The target is the microcin J25-processing protein McjB C-terminal domain-containing protein.

Target sequence: MGVISNFIKLPSRDKLVALESLFWVIRIRITLWLFPFPSVQRKVQKRASKYHPTTEHVVSMARLRTMIMVSSRYIPRATCLVQALAGYILFSKYGYQPSIKIGVSTLNGEFEAHAWLEQGDLVVLGESEKEFKTILDIDQT

Starting minibinder sequence: MSEDEVEEPAKKILDNGYAPVYIEDLKDENYEDKLPKKERKKYRKMKKYYKKLLKAYEEKEEAEKQ

This is the structural model for those sequences.
């Protein structure tokens, strides 16, 4: 069954989150094409700064993760970096305090880079079976 | 280690979705010649960014051992 059928079956709140996820994945994808990374970082941090952390949340981290991952399947080159940046904004909107991590792995002699999102010490988006060592850390502070 | 020196290579690698690369191949000056001719230009770009990130990783590992 296709994307449209799955969307129609979603509760109204999830429909909104799905549309927001799609919007931010597309916008971040375009922004990364147009700007150097320091500029993208500043734009994303500025957007996120308009939202305030909360102690109670109407949308779970798992739901936000799922909506971003589903949206990303349909956008070309919605890489782990696109997902982490979009997630940074979306998680912030829904009251979380995420940070973006970029790291590397040398497992089995292969060098790989990855980007993901953490809330505290918990990986909330972009979890991998490999252990990545952080080399760049981007947060709200 | 300068975060500015790492940011653009990291963005290029991640945004282009480059596959993992063997460290031995990055350090092999002859590996490029083993590739099909049409793939060599793409590899040179990828190699440039991967080498910068590998250097940053190695510097971080060295600092942690001390």
């Amino acid at each position: 069954m296709g994307v449209i059928s799955n969307f129609i079956k979603l509760p109204s709140r999830d429909k909104l989150v799905a549309l927001e996820s799609l919007f931010w994945v597309i916008r971040i994808r375009i922004t990364l094409w147009l700007f150097p990374f320091p500029s993208v970082q500043r734009k994303v941090q500025k957007r996120a700064s308009k939202y305030h952390p909360t102690t109670e949340h109407v949308v779970s981290m798992a739901r936000l993760r799922t909506m971003i991952m589903v949206s990303s399947r349909y956008i070309p080159r919605a890489t782990c970096l696109v997902q982490a940046l979009a997630g940074y904004i979306l998680f912030s909107k829904y009251g979380y305090q995420p940070s973006i991590k970029i790291g590397v792995s040398t497992l089995n002699g292969e060098f790989e880079a990855h980007a993901w999102l953490e809330q505290g010490d918990l990986v909330v988006l972009g979890e991998s079976e490999k252990e990545f060592k952080t080399i760049l850390d981007i947060d709200q502070t | 280690m300068s975060e500015d020196e790492v940011e653009e290579p990291a963005k290029k690698i991640l945004d282009n979705g480059y596959a993992p690369v063997y460290i031995e191949d990055l350090k092999d000056e002859n590996y490029e010649d083993k590739l099909p001719k049409k793939e060599r230009k793409k590899y040179r770009k990828m190699k440039k960014y991967y080498k910068k990130l590998l250097k940053a990783y190695e510097e971080k590992e060295e600092a942690e051992k001390q």

All structures here are modelled, and their effects on binding are predicted rather than measured.

## Variant 1: position 8

Leucine goes in place of the binder's Glu8, which only grazes the target's Phe37 and Pro38. Is predicted binding tighter, looser or the same?

Prediction: About the same. Leu8 finds no lasting contact, so its added hydrophobic surface probably goes unused. The starting design remains the running best.

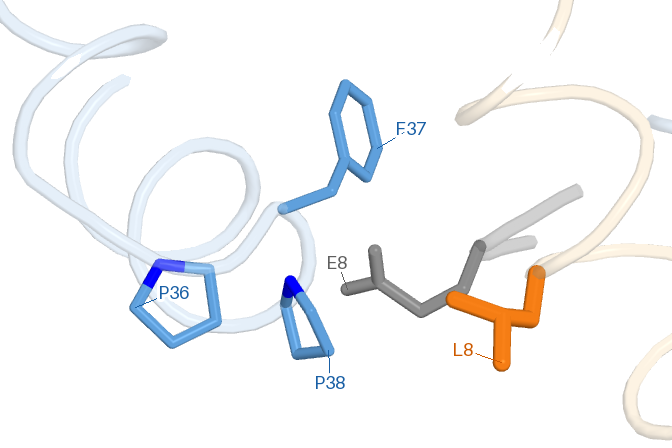
Leucine in place of Glu8 near target Pro36, Phe37 and Pro38, with the old side chain gray, the new one orange and target residues blue. These views use one predicted model apiece and draw its polar contacts as dashes; only those that persist from model to model count as bonds in the text.

## Variant 2: positions 7, 22 and 61

Tryptophan goes in place of both Glu7 and Glu61, and histidine in place of Tyr22. On the target, Glu7 touches Leu136, Tyr22 touches Glu110, and Glu61 forms a salt bridge with Lys133. Is this a stronger predicted binder than the running best?

Prediction: No, roughly equivalent. Trp7 spreads over target Phe37, Ile102 and Leu136 through Ile138, while His22 keeps the old contact. Trp61 hydrogen-bonds to the target's Thr134 backbone, but both salt bridges to Lys133 disappear. Gains and losses may cancel.

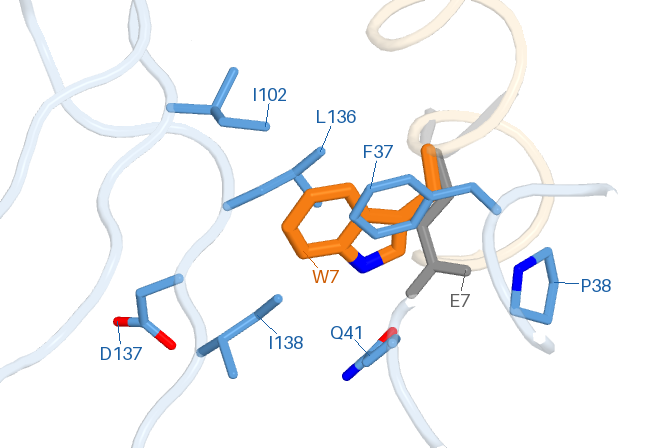
Tryptophan in place of Glu7, with target Phe37, Ile102, Leu136 and Ile138.

## Variant 3: position 22

Phenylalanine goes in place of Tyr22, which rests against target Glu110. How does the expected affinity compare with the running best?

Prediction: It matches closely. Phe22 makes the same contact, suggesting that the hydroxyl is dispensable, although binder Ile23 slips off target Phe111.

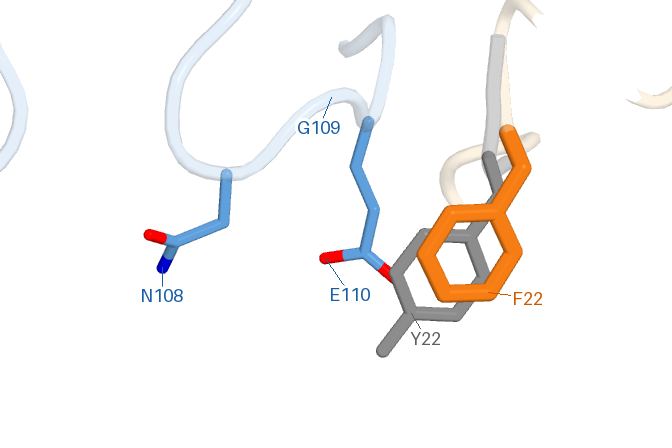
Phenylalanine in place of Tyr22, with target Asn108, Gly109 and Glu110.

## Variant 4: positions 8, 23 and 54

This variant has leucine in place of Glu8, methionine in place of Ile23 and phenylalanine in place of Leu54. Glu8 is peripheral, Ile23 touches target Thr106, Gly109 and Phe111, and Leu54 meets that same ring. Is modelled binding tighter, looser or unchanged?

Prediction: Looser. Met23 keeps its backbone hydrogen bond but stops packing against target Thr106 and Gly109. Both it and Phe54 still reach target Phe111. Leu8 alone is neutral, so a poorer fit at 23 or 54 is the likely cause.

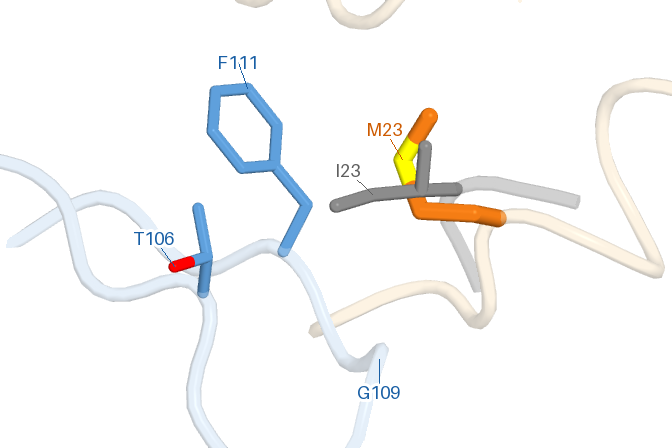
Methionine in place of Ile23, with target Thr106, Gly109 and Phe111.

## Variant 5: position 64

Aspartate goes in place of Glu64, a salt-bridge partner of target Lys133. Is the variant expected to bind more strongly?

Prediction: No, about equally. Asp64 keeps the bridge, and binder Tyr57 gains a hydrogen bond to target Thr106. Either length of acidic side chain seems to serve.

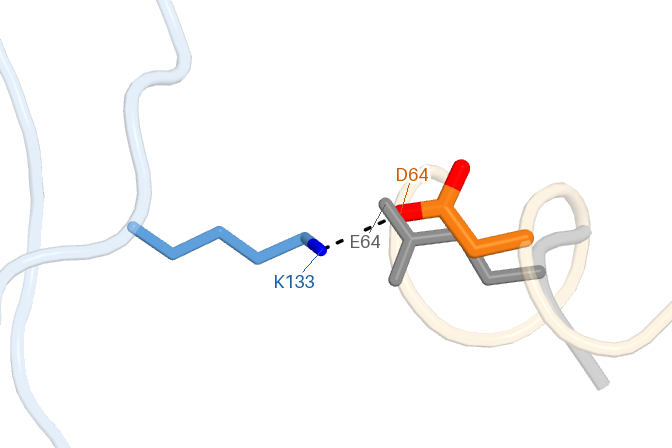
Aspartate in place of Glu64, with target Lys133.

## Variant 6: positions 50, 60 and 61

Leucine goes in place of Tyr50, asparagine in place of Lys60 and tyrosine in place of Glu61. The old residues respectively touch the target's Phe111, hydrogen-bond to its Thr134 backbone and pair with its Lys133. How does predicted affinity compare?

Prediction: It falls short of the running best. Leu50 still meets target Phe111, but binder Ile23 and Tyr57 lose that ring. Asn60 makes only glancing contact, and Tyr61 none that lasts. Lost packing and lost polar bonds may both contribute.

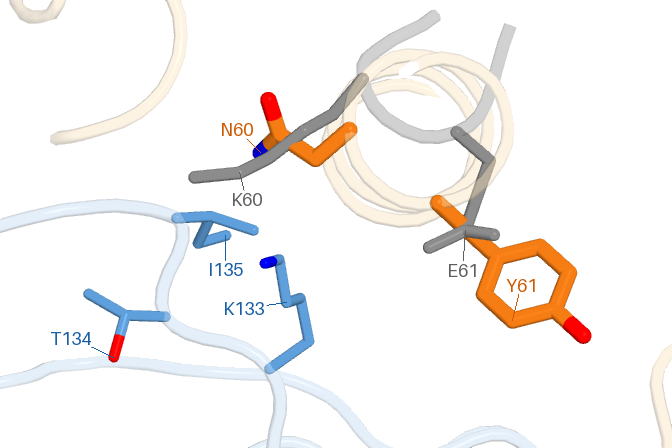
Asparagine in place of Lys60 and tyrosine in place of Glu61, with target Lys133, Thr134 and Ile135.

## Variant 7: position 53

Tyrosine goes in place of Leu53, which nestles against target Phe111 and Ile135 from the binder's fourth helix. What is your verdict on predicted binding: tighter, looser or the same?

Prediction: Much looser. No reliable bound arrangement emerges. This hydrophobic site may lack room for a long ring and a partner for its hydroxyl.

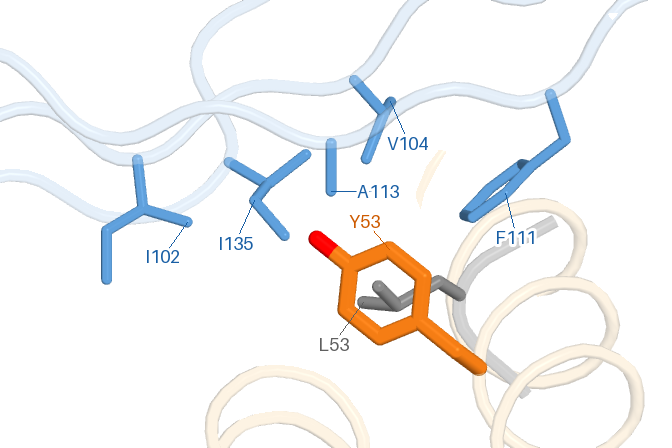
Tyrosine in place of Leu53, with target Val104, Phe111, Ala113 and Ile135.

## Variant 8: positions 1, 7 and 61

Histidine goes in place of Met1, valine in place of Glu7 and tryptophan in place of Glu61. Met1 has no regular partner, while the glutamates meet target Leu136 and Lys133, respectively. Is this a stronger binder in the model?

Prediction: No, essentially equivalent. His1 stays free, and Val7 adds contact with target Phe37. Trp61 again bonds to the target's Thr134 backbone while both Lys133 salt bridges vanish, perhaps offsetting any gain.

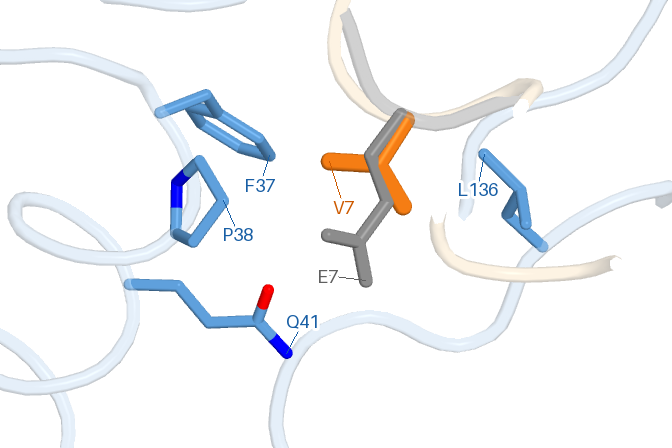
Valine in place of Glu7, with target Phe37, Pro38, Gln41 and Leu136.

## Variant 9: position 23

Histidine goes in place of Ile23, which lies against target Thr106, Gly109 and Phe111. Where does computed affinity stand relative to the running best?

Prediction: Below it. His23 holds on to target Gly109, backbone hydrogen bond included, but loses the other two contacts. Binder Tyr57 also leaves target Phe111, though it gains a hydrogen bond to Thr106. A branched hydrophobic side chain probably fills this space better than a flat, polar ring.

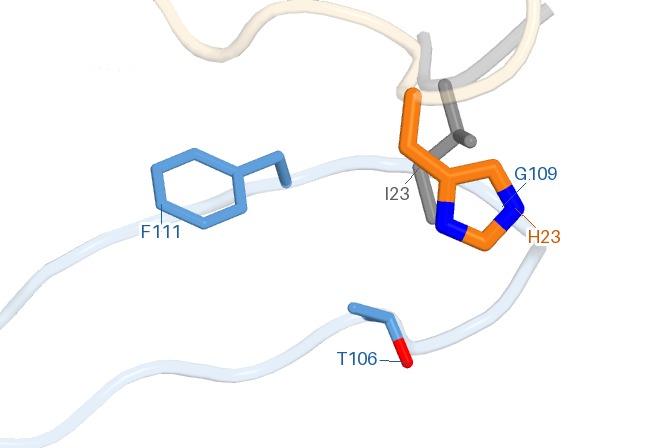
Histidine in place of Ile23, with target Thr106, Gly109 and Phe111.

## Variant 10: positions 3, 15 and 22

Aspartate goes in place of Glu3, and phenylalanine in place of both Asp15 and Tyr22. Glu3 touches target Leu136, and Tyr22 target Glu110. Asp15 forms a salt bridge with the target's Arg29 and also contacts its Leu32 and Arg77. Should we expect tighter, looser or similar binding?

Prediction: Far looser. The binder cannot be placed with confidence. Since Phe22 alone is neutral and the change at 3 is conservative, losing the Asp15 salt bridge is the leading suspect.

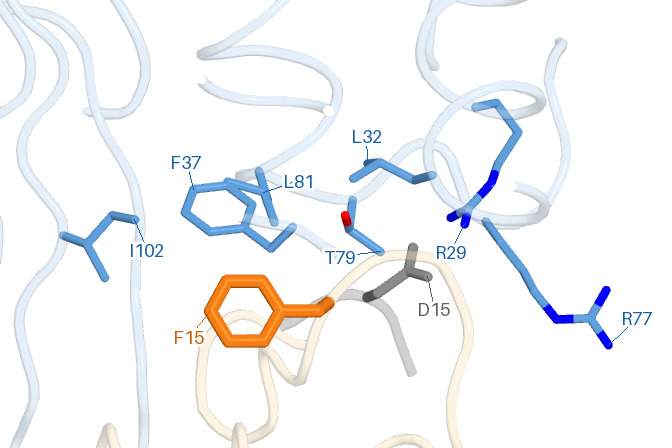
Phenylalanine in place of Asp15, with target Arg29, Leu32, Arg77 and Thr79.

## Variant 11: positions 3, 19 and 49

Lysine goes in place of Glu3, proline in place of Ala19 and phenylalanine in place of Tyr49. Of the old residues, only Glu3 consistently touches the target, at Leu136. Is the variant a stronger predicted binder?

Prediction: Yes, stronger, and all three substitutions enter the running best. The contacts do not explain why: Lys3 merely brushes target Leu136 and Asp137, and the other two make no sustained contact. Lysine may suit the nearby negative charge, or proline may stiffen its loop, but neither is tested alone.

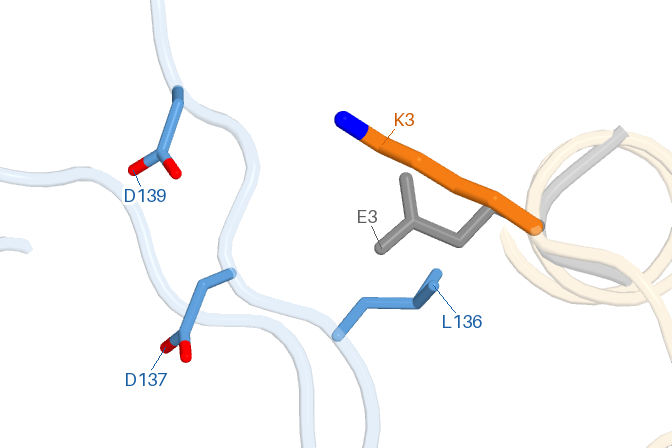
Lysine in place of Glu3, with target Leu136, Asp137 and Asp139.

## Variant 12: positions 11, 22 and 53

Tyrosine goes in place of Lys11, and phenylalanine in place of both Tyr22 and Leu53. In the running best, Lys11 touches target Leu32, Phe37 and Leu81; Tyr22 touches target Glu110; and Leu53 touches target Val104, Phe111 and Ile135. How does modelled affinity compare?

Prediction: It falls short. Tyr11 loses target Leu32, while Phe53 adds target Ala113. Even new polar bonds to the target's Thr79 and Arg77 do not compensate. Rigid rings at 11 or 53 may fit less comfortably than the original chains.

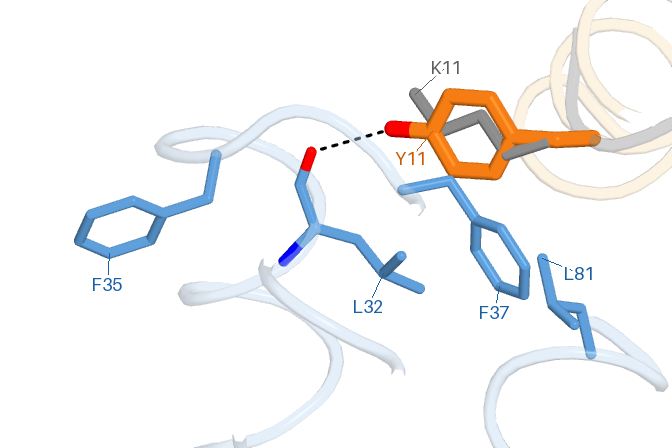
Tyrosine in place of Lys11, with target Leu32, Phe35, Phe37 and Leu81.

## Variant 13: position 21

Methionine goes in place of Val21, a loop residue hydrogen-bonded backbone to backbone with target Phe111. Does predicted binding tighten, loosen or hold?

Prediction: It loosens. The backbone bond survives, but target Phe111 loses binder Ile23 and meets binder Leu26 instead. The longer side chain seems to disturb the packing around it.

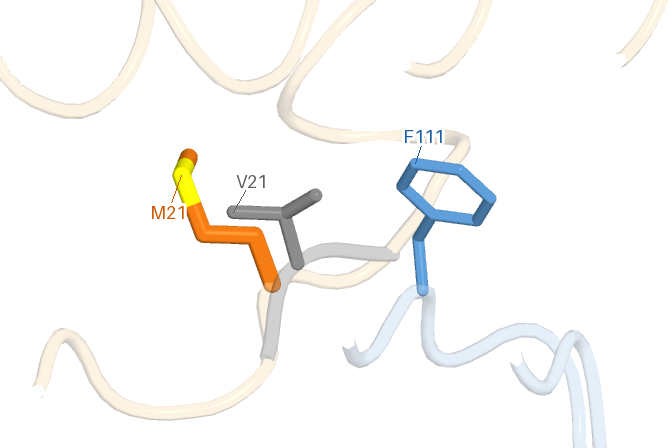
Methionine in place of Val21, with target Phe111.

## Variant 14: positions 8, 53 and 64

Lysine goes in place of both Glu8 and Leu53, and alanine in place of Glu64. Glu8 skims target Phe37, Leu53 sits among target Val104, Phe111 and Ile135, and Glu64 pairs with target Lys133. Is stronger binding expected?

Prediction: No, far weaker. The model yields no trustworthy complex. Burying a charge at 53 is probably the main cost, though removing the salt bridge at 64 could add to it.

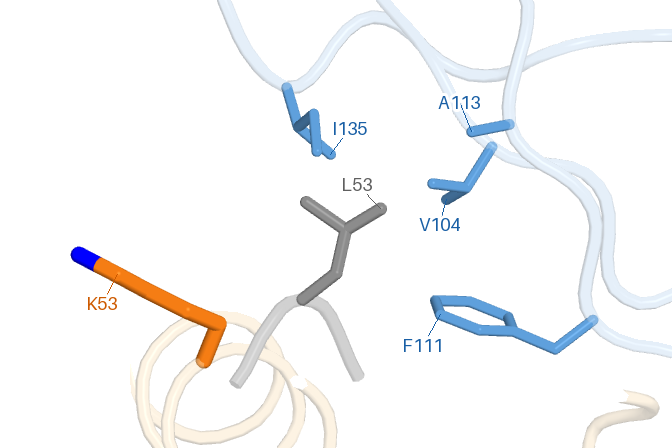
Lysine in place of Leu53, overlaid on the earlier design's pose, with target Val104, Phe111, Ala113 and Ile135.

## Variant 15: positions 15, 16 and 22

Tyrosine goes in place of both Asp15 and Asn16, and lysine in place of Tyr22. Asp15 bonds to target Arg29 and Arg77, Asn16 lightly touches the latter, and Tyr22 leans on target Glu110. How does predicted affinity compare with the running best?

Prediction: It falls far short. Tyr15 hydrogen-bonds to target Arg29 and touches Leu32, but the salt bridge is gone. Tyr16 has no stable partner, and Lys22 scarcely reaches the target. The result again suggests a need for negative charge at 15, without isolating it.

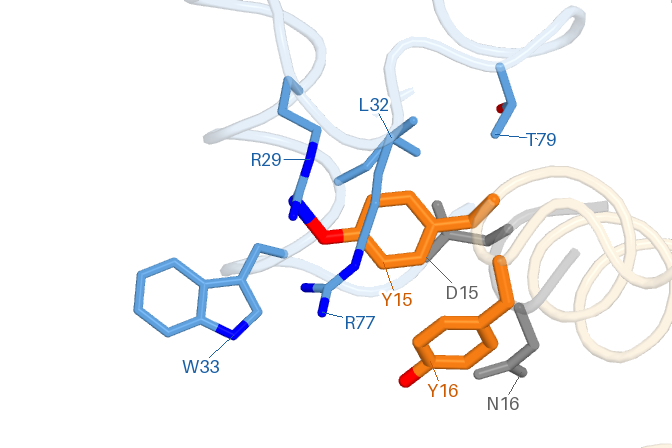
Tyrosine in place of Asp15 and Asn16, with target Arg29, Leu32, Arg77 and Thr79.

## Variant 16: position 7

Methionine goes in place of Glu7, which touches target Leu136 from the binder's first helix. Is computed binding tighter, looser or the same?

Prediction: Tighter, and Met7 joins the running best. It keeps target Leu136 and adds Phe37, Pro38 and Gln41. Binder Lys3, Lys11 and Asp15 also gain hydrogen bonds. A flexible, nonpolar chain plausibly suits this largely hydrophobic patch. Tryptophan and valine also reach target Phe37 without a net gain, but each comes paired with Trp61, which may mask a benefit.

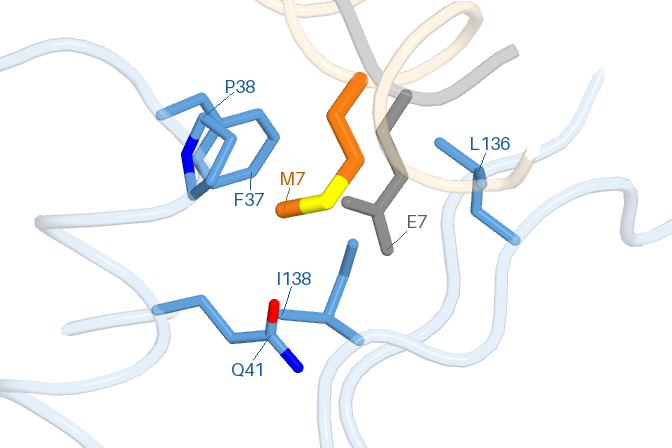
Methionine in place of Glu7, with target Phe37, Pro38, Gln41 and Leu136.

## Variant 17: position 54

Lysine goes in place of Leu54, one of the residues surrounding target Phe111. Is this a stronger predicted binder than the running best?

Prediction: No, much weaker. Lys54 still touches the ring, and binder Lys3 loses a hydrogen bond to the target's Gln140 backbone. These small changes hardly explain the drop; the likelier cost is placing a charge in a hydrophobic cluster.

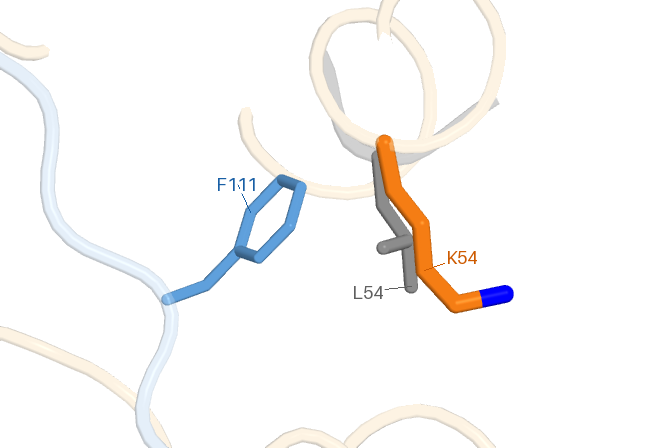
Lysine in place of Leu54, with target Phe111.

## Variant 18: positions 4, 21 and 54

Asparagine goes in place of Asp4, leucine in place of Val21 and glycine in place of Leu54. Asp4 grazes target Pro38, while Val21 bonds to the backbone of target Phe111 and Leu54 rests against that residue. How does expected affinity compare?

Prediction: It falls far below the running best, with no dependable binding geometry. Glycine removes a hydrophobic side chain and may destabilize the helix, while leucine may crowd the loop. Their effects cannot be separated.

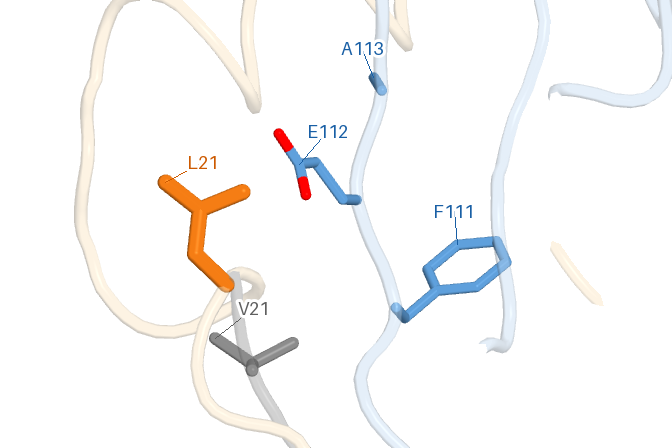
Leucine in place of Val21, overlaid on the earlier design's pose, with target Phe111, Glu112 and Ala113.

## What the predictions favor

The overall best is variant 16, with lysine in place of Glu3, methionine in place of Glu7, proline in place of Ala19 and phenylalanine in place of Tyr49. It is predicted to bind far better than the starting design.

Final sequence: MSKDEVMEPAKKILDNGYPPVYIEDLKDENYEDKLPKKERKKYRKMKKFYKKLLKAYEEKEEAEKQ

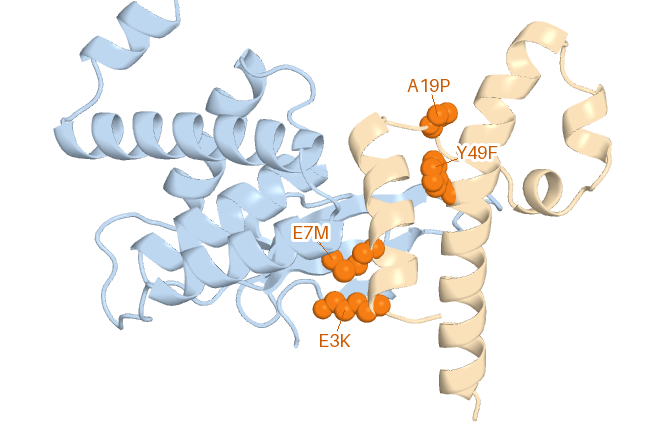
The final complex, with the target pale blue, the binder pale orange and side chains that differ from the start as orange spheres.

The predictions favor a close-fitting hydrophobic cluster around target Phe111, built from binder Ile23, Tyr50, Leu53, Leu54 and Tyr57, with a compact Val21 supplying a backbone hydrogen bond. On the first helix, they favor methionine at 7, spanning target Phe37 and Leu136, and apparently an acid at 15 facing target Arg29. Binder Lys11 and Leu14 both cover target Leu81, though Leu14 is never varied. Acids at 61 and 64 pair with target Lys133, and aspartate serves as well as glutamate at 64. Binder Lys3, Pro19 and Phe49 are supported only as a group.

The predictions tolerate leucine at 8 and phenylalanine at 22. They argue against methionine at 21, histidine at 23, tyrosine at 53 and lysine at 54 and, less directly, against aromatic residues at 15, a charge at 53 and glycine at 54. Around target Phe111, the favored side chains at 21, 23, 53 and 54 are branched, nonpolar and modest in size.